# Case study: a nanobody against Dynein light chain

The target is Dynein light chain, from Alveolata.

Target sequence, numbered sequentially from 1: MGDHANEQIIDMPENSEMKSMKNDAFSQAKFAVENYKFENKISSHIKKFFDEKYGPNWHCVVGKHFNAYVSYDSKNFIFFYEGQLAILLYRKG

Starting nanobody, numbered the same way: QVQLVESGGGLVQAGGSLRLSCAASGSISNFFLLGWYRQAPGKQRELVAAIINESILVYADSVKGRFTLSRDNAKNTVYLQMNSLKPEDTAVYYCNVRQGTDYWGQGTQVTVSS

The two are predicted to dock like this:
Amino acid sequence: MGDHANEQIIDMPENSEMKSMKNDAFSQAKFAVENYKFENKISSHIKKFFDEKYGPNWHCVVGKHFNAYVSYDSKNFIFFYEGQLAILLYRKG
Amino acid sequence: QVQLVESGGGLVQAGGSLRLSCAASGSISNFFLLGWYRQAPGKQRELVAAIINESILVYADSVKGRFTLSRDNAKNTVYLQMNSLKPEDTAVYYCNVRQGTDYWGQGTQVTVSS
């Protein structure tokens, strides 16, 4: 069952096979979930990585269930799953 | 298996308003994504507003505060209220529903004249 494998929304820069921002989101989420027990450490890891590499004002929310009302700077948004965890990552500000 | 029909587009002067509707042939009460995209000539399709997992409401920054996404589950209809329209809002607007499979409407033209 790939519960949420195809449930993604990506508005990030595209450059063919070298979509580094999108791939960073996936790899950092996988790393964080494998190495941290608590969702707030997972979200802070991803946010800090993106702030350092892509500039400030990234926000990350991680959980099985949450509500949010957000807007985002164009080309700086991704929603995806790592396992059962939903991950909302976007830049605003 | 879900068919989507958009309506409500048209020509409007800057500062005006339009309300887009998207009628679905089936239930829209259990979806991954429910929302609107738009595409201007020569540009990529872009997200305008969406509800993700019944829980996350997201707007593109360029429309935040001017556009409002809503729905009526009893009528299987999604709405986009567009206020304070600008010429840069000119595009074909597409309704999108994702329930495992992406369903797209045929699009409705919105033209904002200055």

No binder described here has been made or tested; the structures and the effects on binding are all computed.

## Step 1: I52L, I56L and L57I

This step exchanges three aliphatic residues in CDR2 of the binder for close relatives: I52L, I56L and L57I. The combination is computed to be strongly unfavorable, and the parent is kept.

In the parent, the binder's Ile52 lies against the target's Ile9, Phe77 and Phe79, while Ile56 covers Phe66, Ala68 and Phe79. Leu57 pairs backbone to backbone with Ala68 and Val70 and rests its side chain on Tyr69. For the triple mutant the model finds no reliable placement, so its new contacts cannot be read. All three replacements stay hydrophobic, so the likely problem is side-chain shape rather than polarity. Which of the three matters most remains open.

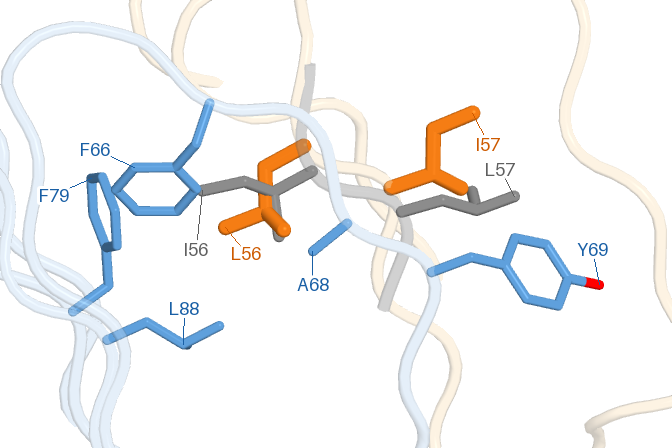
Close-up of I56L and L57I, with the old side chains gray, the new ones orange and the target's Phe66, Ala68, Tyr69, Phe79 and Leu88 blue. Throughout, dashed lines are the polar contacts of just the one model drawn; the discussion ignores those that don't recur across predictions.

## Step 2: F32N, I56A and R98E

Here the mutations fall in three loops: F32N in CDR1, I56A in CDR2 and R98E in CDR3. The predicted effect is strongly negative, so the parent does not change.

Phe32 of the binder packs against the target's Glu7, Gln8, Ile9 and Phe79. Ile56 fills the area around Phe66, Ala68 and Phe79, and the side chain of Arg98 hydrogen-bonds to the backbone of Gln8. The mutant cannot be docked with any certainty. Taken together, the mutations remove two hydrophobic side chains and reverse a charge; the new Glu98 would probably also be repelled by the target's nearby Glu7. The step does not divide the loss among them.

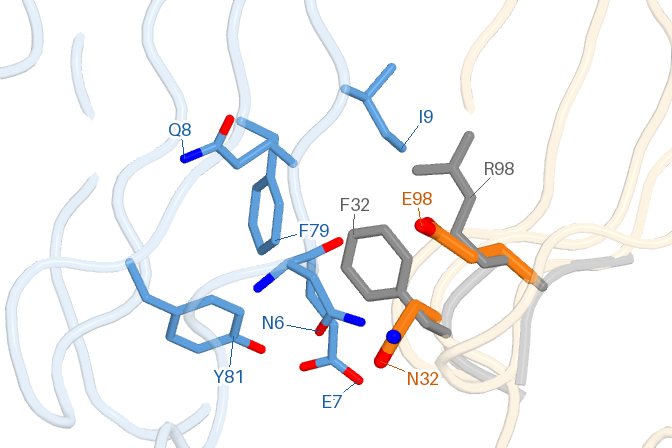
Close-up of F32N and R98E, laid onto the parent's pose, with the target's Asn6, Glu7, Gln8, Ile9, Phe79 and Tyr81.

## Step 3: L33F, N53A and S55W

One mutation is in CDR1, L33F, and two are in CDR2, N53A and S55W. Together they are computed to be unfavorable, though less severely than the previous combinations, and the parent stays.

Position 33 touches the target's Ile9 with either side chain. Asn53 hydrogen-bonds to Tyr81, and Ala53 all but loses that contact. Ser55 hydrogen-bonds through its side chain to the backbone of Phe66 and also touches Asn67; Trp55 lies instead on His65, Phe66 and Ala86. The backbone pairing of residue 55 with Ala68 survives. In the framework, Arg45 and Glu46 gain hydrogen bonds to Lys75 and Ser74, while Phe32 loses Gln8. Alanine has no polar group to replace asparagine's, which may account for part of the loss, but the three mutations are not separated.

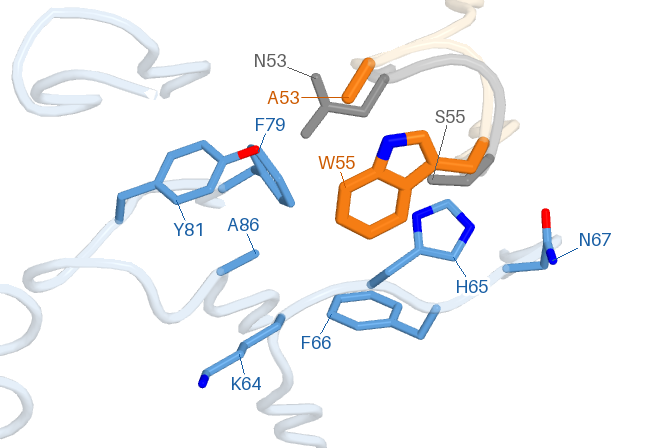
Close-up of N53A and S55W, with the target's Lys64, His65, Phe66, Asn67, Phe79, Tyr81 and Ala86.

## Step 4: G100S

A single mutation, G100S, adds a small polar side chain in CDR3. The predicted effect is close to neutral, and the parent is retained.

Gly100 donates no side chain to the interface; its backbone hydrogen-bonds to the target's Asn6. With Ser100 that contact nearly disappears, yet the prediction hardly moves. The Asn6 bond therefore seems to contribute little on balance, at least in this parent.

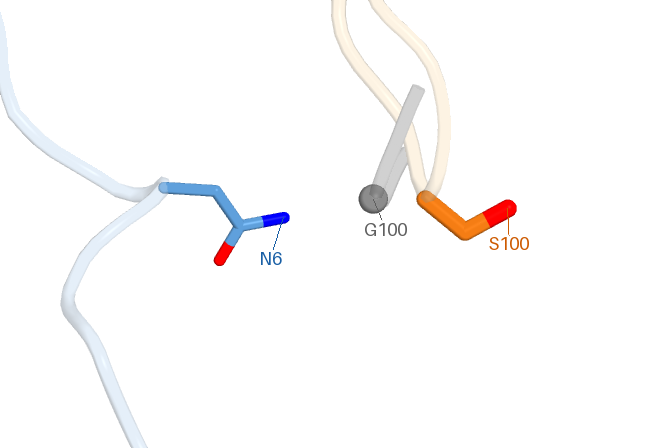
Close-up of G100S beside the target's Asn6.

## Step 5: S55V and V58M

Both mutations are in CDR2: S55V and V58M. The pair is computed to be strongly unfavorable, leaving the parent in place.

Ser55 makes the contacts with Phe66, Asn67 and Ala68 described above. Val58 sits among the target's Val70, Tyr72 and Phe77, a largely hydrophobic setting. The model does not settle on a bound arrangement for the double mutant. Valine cannot make the side-chain hydrogen bond of serine, and methionine is longer than valine and may not fit the same space. Either change, or both, could be responsible.

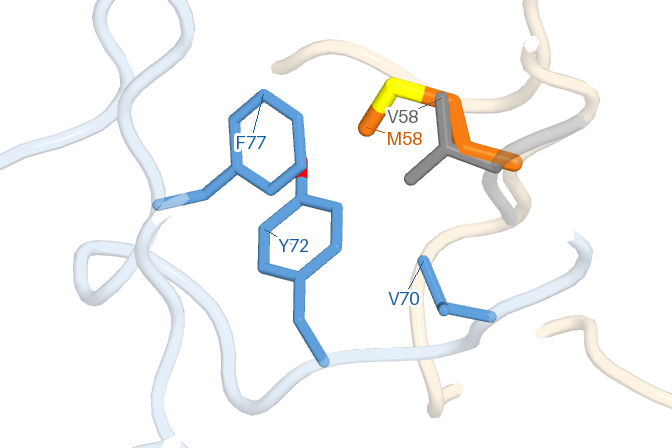
Close-up of V58M, with the target's Val70, Tyr72 and Phe77.

## Step 6: I56W

I56W places a large aromatic side chain in the middle of CDR2. Its predicted effect is strongly negative, and the parent carries on unchanged.

This mutation stands alone, so the result belongs to position 56. Ile56 of the binder nestles against the target's Phe66, Ala68 and Phe79; with Trp56 no dependable complex is predicted. Tryptophan is hydrophobic too, so the difficulty is probably its bulk.

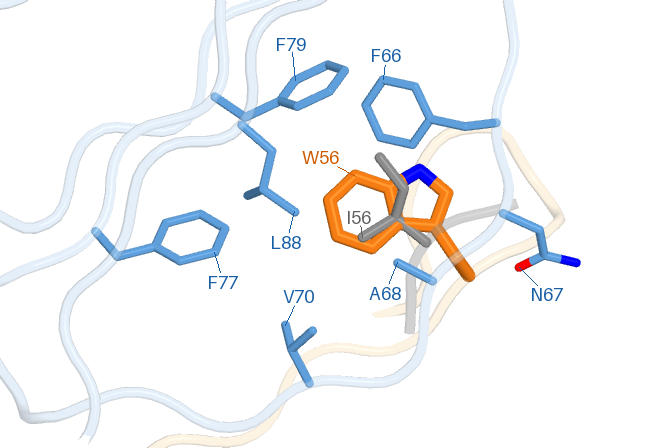
Close-up of I56W, with the target's Phe66, Asn67, Ala68, Val70, Phe77, Phe79 and Leu88.

## Step 7: I56G

I56G goes to the other extreme at the same CDR2 position, leaving no side chain at all. It is computed to be strongly unfavorable, and the parent remains.

The hydrophobic cover that Ile56 gives to Phe66, Ala68 and Phe79 has nothing to replace it, and again the model offers no credible bound structure. The likely reason is the loss of hydrophobic surface, perhaps with added flexibility in the loop.

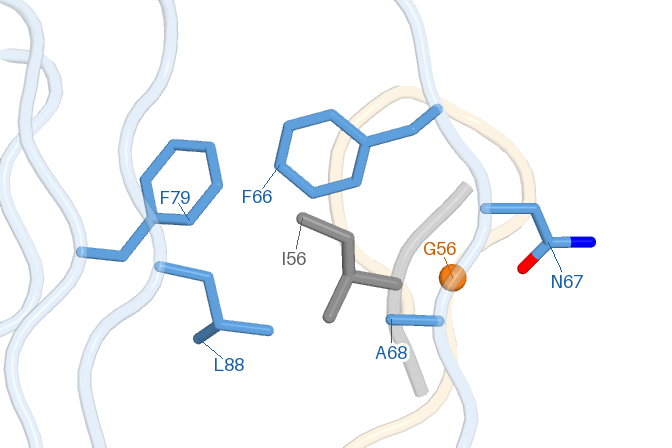
Close-up of I56G, with the target's Phe66, Asn67, Ala68, Phe79 and Leu88.

## Step 8: S55G

S55G, also a lone mutation, removes the side chain next door in CDR2. The predicted effect is positive, and the S55G design becomes the parent.

Ser55 loses its side-chain hydrogen bond to the backbone of Phe66 and its contact with Asn67. Gly55 keeps the backbone pairing with Ala68. Ile52 also gives up its contact with Phe77. On contacts alone this looks like a loss, so they do not explain the gain. One possibility is that the polar serine side chain costs more to bury than its hydrogen bond returns.

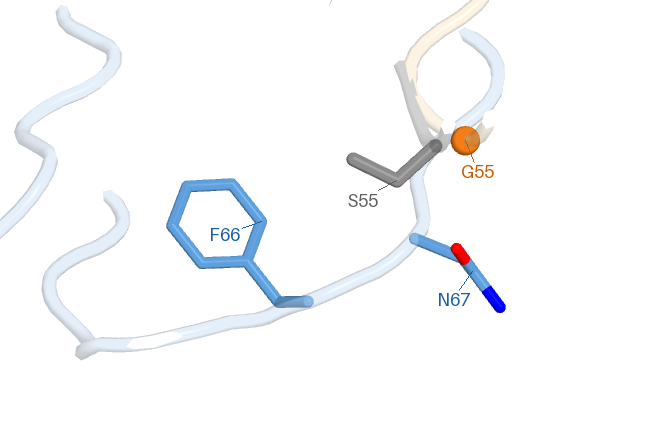
Close-up of S55G, with the target's Phe66 and Asn67.

## Step 9: L33F and L57M

L33F in CDR1 returns, now joined by L57M in CDR2. The pair is computed to be favorable, and both mutations enter the parent.

Phe33 touches the target's Ile9, as Leu33 does. Met57 keeps the backbone pairing with Ala68 and Val70 and the side-chain contact with Tyr69. The list of partners is thus unchanged and does not account for the improvement. Phenylalanine's larger hydrophobic surface may help against Ile9, but the credit belongs to the pair.

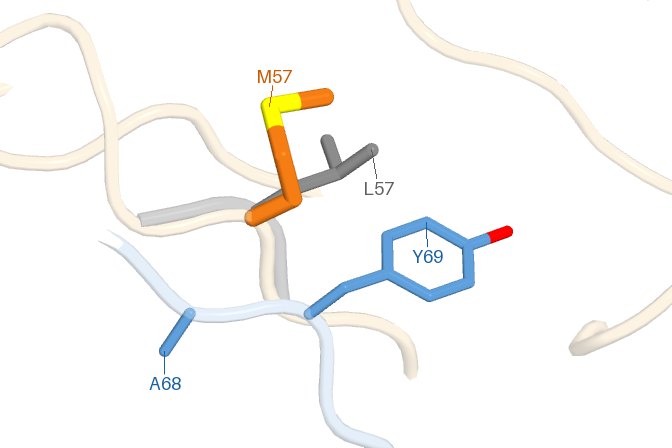
Close-up of L57M, with the target's Ala68 and Tyr69.

## Step 10: Y59H, R98K and D102S

The mutations are Y59H at the end of CDR2, and R98K and D102S in CDR3. Their combined predicted effect is positive, and the triple mutant becomes the parent.

His59 keeps what Tyr59 has: side-chain contact with the target's Tyr69 and backbone pairing with Val70 and Tyr72. Lys98 retains the positive charge of Arg98, and its side chain hydrogen-bonds to the backbone of both Asn6 and Gln8, where arginine reaches only Gln8. Residue 102 has no lasting contact in either form. Elsewhere, Arg45 and Glu46 gain hydrogen bonds to Lys75 and Ser74, Leu47 gains Asp11, and Ile52 loses Ile9. The additional hydrogen bonds may contribute, but no single mutation can claim the gain.

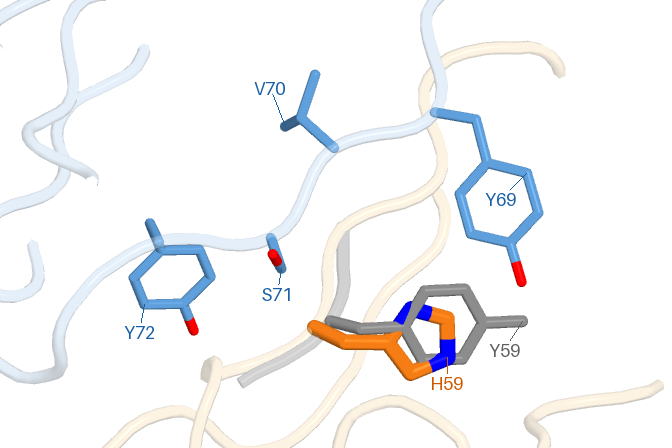
Close-up of Y59H, with the target's Tyr69, Val70, Ser71 and Tyr72.

## Step 11: F32N

F32N, seen earlier in a group, is now tested alone in CDR1. It is computed to be nearly neutral, and the parent is not replaced.

Phe32 spreads over the target's Glu7, Gln8, Ile9 and Phe79, whereas Asn32 only grazes Glu7. Lys98 also loses its bond to Asn6. In exchange, Ile52 regains Ile9, and the side chain of His59 hydrogen-bonds to the backbone of Val70. These gains may offset the lost aromatic packing, which makes Phe32 look less essential than its many contacts suggest.

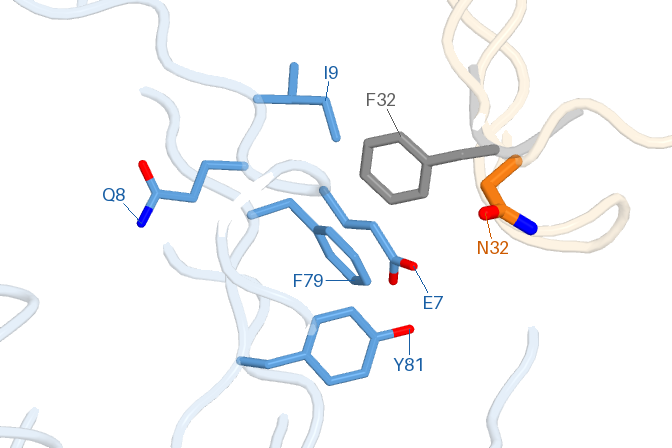
Close-up of F32N, with the target's Glu7, Gln8, Ile9, Phe79 and Tyr81.

## Step 12: I52R

I52R puts a long, positively charged side chain in CDR2. The predicted effect is strongly negative, and the parent holds.

In this parent, Ile52 packs on the target's Phe77 and Phe79. With Arg52 the model no longer commits to a binding arrangement. The probable reason is the cost of placing a charge against two aromatic, hydrophobic residues.

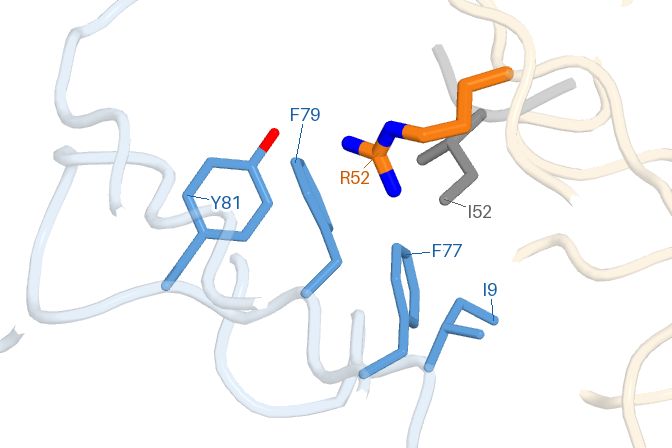
Close-up of I52R, laid onto the parent's pose, with the target's Ile9, Phe77, Phe79 and Tyr81.

## Step 13: F33L, G55I and H59Y

F33L in CDR1 and H59Y in CDR2 restore starting residues, while G55I brings a new branched side chain to CDR2. The set is computed to be strongly unfavorable, and the parent stands.

Leu33 still touches Ile9, and Tyr59 keeps all the listed contacts of His59. Ile55 retains the pairing with Ala68 and adds a backbone hydrogen bond to Asn67. Ile52 gains Ile9 and Ile56 gains Ala68, while Ala60 loses Tyr72 and Lys64 moves away from the like-charged Lys92. These contacts do not explain so large a drop. The bulk of Ile55 is a possible cause, but the other two mutations cannot be excluded.

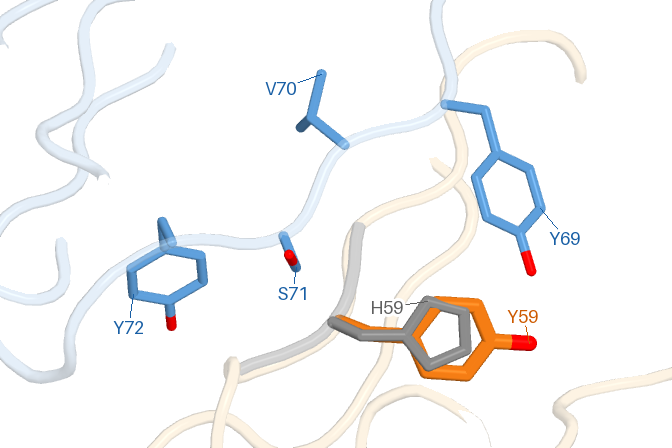
Close-up of H59Y, with the target's Tyr69, Val70, Ser71 and Tyr72.

## Step 14: F33L, I56A and M57L

F33L in CDR1 and M57L in CDR2 again restore starting residues, and I56A shortens the central CDR2 side chain. The predicted effect is strongly negative, and the parent is kept.

Leu33 contacts Gln8 as well as Ile9, Leu57 keeps every listed contact of Met57, and Ile52 gains Ile9. The clear loss is at position 56: Ile56 covers the target's Phe66, Asn67 and Phe79, but Ala56 just brushes Ala68. Lost hydrophobic surface there is the likeliest reason, although the mutations come as a group.

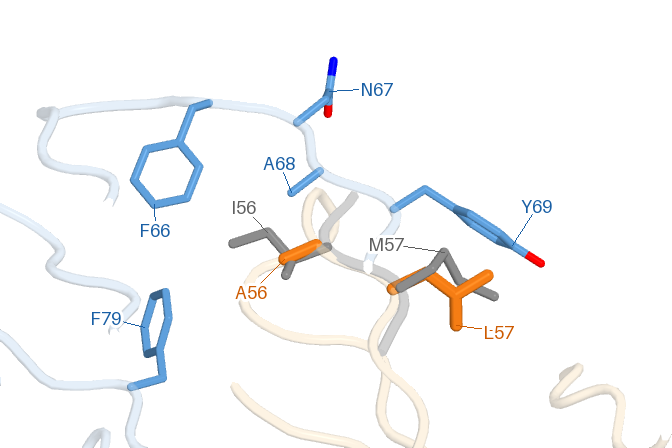
Close-up of I56A and M57L, with the target's Phe66, Asn67, Ala68, Tyr69 and Phe79.

## Step 15: F32W and F33W

F32W and F33W enlarge two neighboring aromatic residues in CDR1. The pair is computed to be unfavorable, and the parent remains as it is.

Trp32 holds on to Glu7, Gln8 and Ile9 but loses Phe79; Trp33 still meets Ile9. Lys98 gains contact with Ile9. Away from CDR1, the framework loses Arg45's bond to Lys75, Glu46's bond to Ser74 and Leu47's contact with Asp11. The extra bulk may shift the binder slightly, at the expense of these framework contacts.

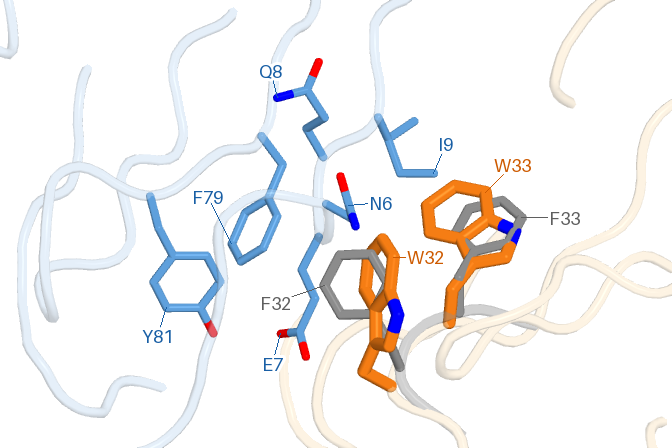
Close-up of F32W and F33W, with the target's Asn6, Glu7, Gln8, Ile9, Phe79 and Tyr81.

## Step 16: G55S, M57L and K98R

G55S and M57L in CDR2 and K98R in CDR3 all return to starting residues. Their combined predicted effect is negative, and the parent is unchanged.

Ser55 recovers its side-chain hydrogen bond to the backbone of Phe66 and its contact with Asn67. Leu57 matches Met57 contact for contact. Arg98 keeps Gln8 but loses Asn6, and Phe32 loses Gln8. The lost hydrogen bond at Asn6 may matter, but the result cannot be assigned to one position.

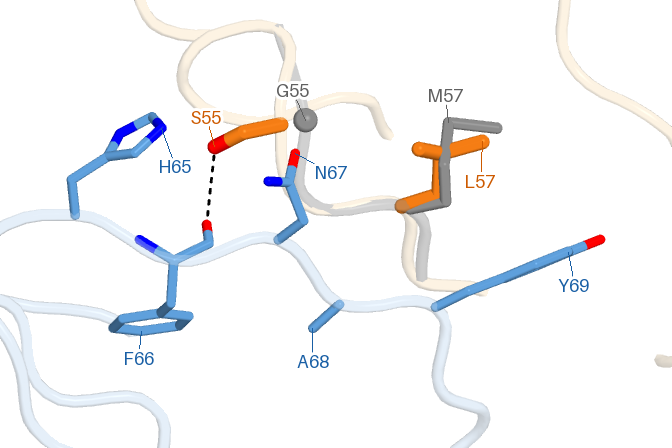
Close-up of G55S and M57L, with the target's His65, Phe66, Asn67, Ala68 and Tyr69.

## The best design

The best design is the parent from Step 10, which carries L33F, S55G, L57M, Y59H, R98K and D102S. Its predicted binding is far better than that of the starting nanobody.

Final sequence: QVQLVESGGGLVQAGGSLRLSCAASGSISNFFFLGWYRQAPGKQRELVAAIINEGIMVHADSVKGRFTLSRDNAKNTVYLQMNSLKPEDTAVYYCNVKQGTSYWGQGTQVTVSS

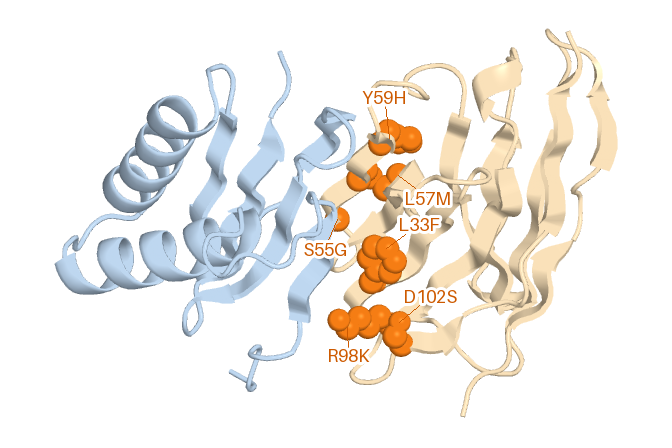
The whole final complex, with the target pale blue, the binder pale orange and the side chains that differ from the start shown as orange spheres.

## What this target wants from a binder

The predictions favor a CDR2 that pairs, backbone to backbone, with the target's strand from Ala68 to Tyr72 while placing hydrophobic side chains on the surface beside it. Position 56 is the most demanding. Isoleucine suits Phe66 and Phe79, while tryptophan and glycine each fail alone, and leucine and alanine fail in groups. Position 52 also calls for an aliphatic side chain against Phe77 and Phe79, and a charge there is to be avoided. Valine is the safer choice at position 58, although methionine was tried only alongside another mutation.

At position 55, the predictions favor glycine. Its advantage over serine is shown directly in the starting background; the larger side chains appear only in unfavorable groups. Methionine at 57 and histidine at 59 belong to favorable combinations, but their separate contributions are unknown.

In CDR1, phenylalanine at 33 is a reasonable choice against Ile9, with mixed evidence: it appears in one unfavorable group and one favorable pair. Position 32 is tolerant, since asparagine alone changes little, but tryptophan at both positions is best avoided. In CDR3, a positive side chain at 98, preferably lysine, suits the backbone of Asn6 and Gln8, and a negative one is a poor prospect. Position 100 accepts serine.

Finally, the binder's Asp61 forms a salt bridge with the target's Lys92 and was never varied, so keeping it is prudent rather than proven. The broader lesson is that contact lists are incomplete guides: S55G loses contacts and is still predicted to bind better.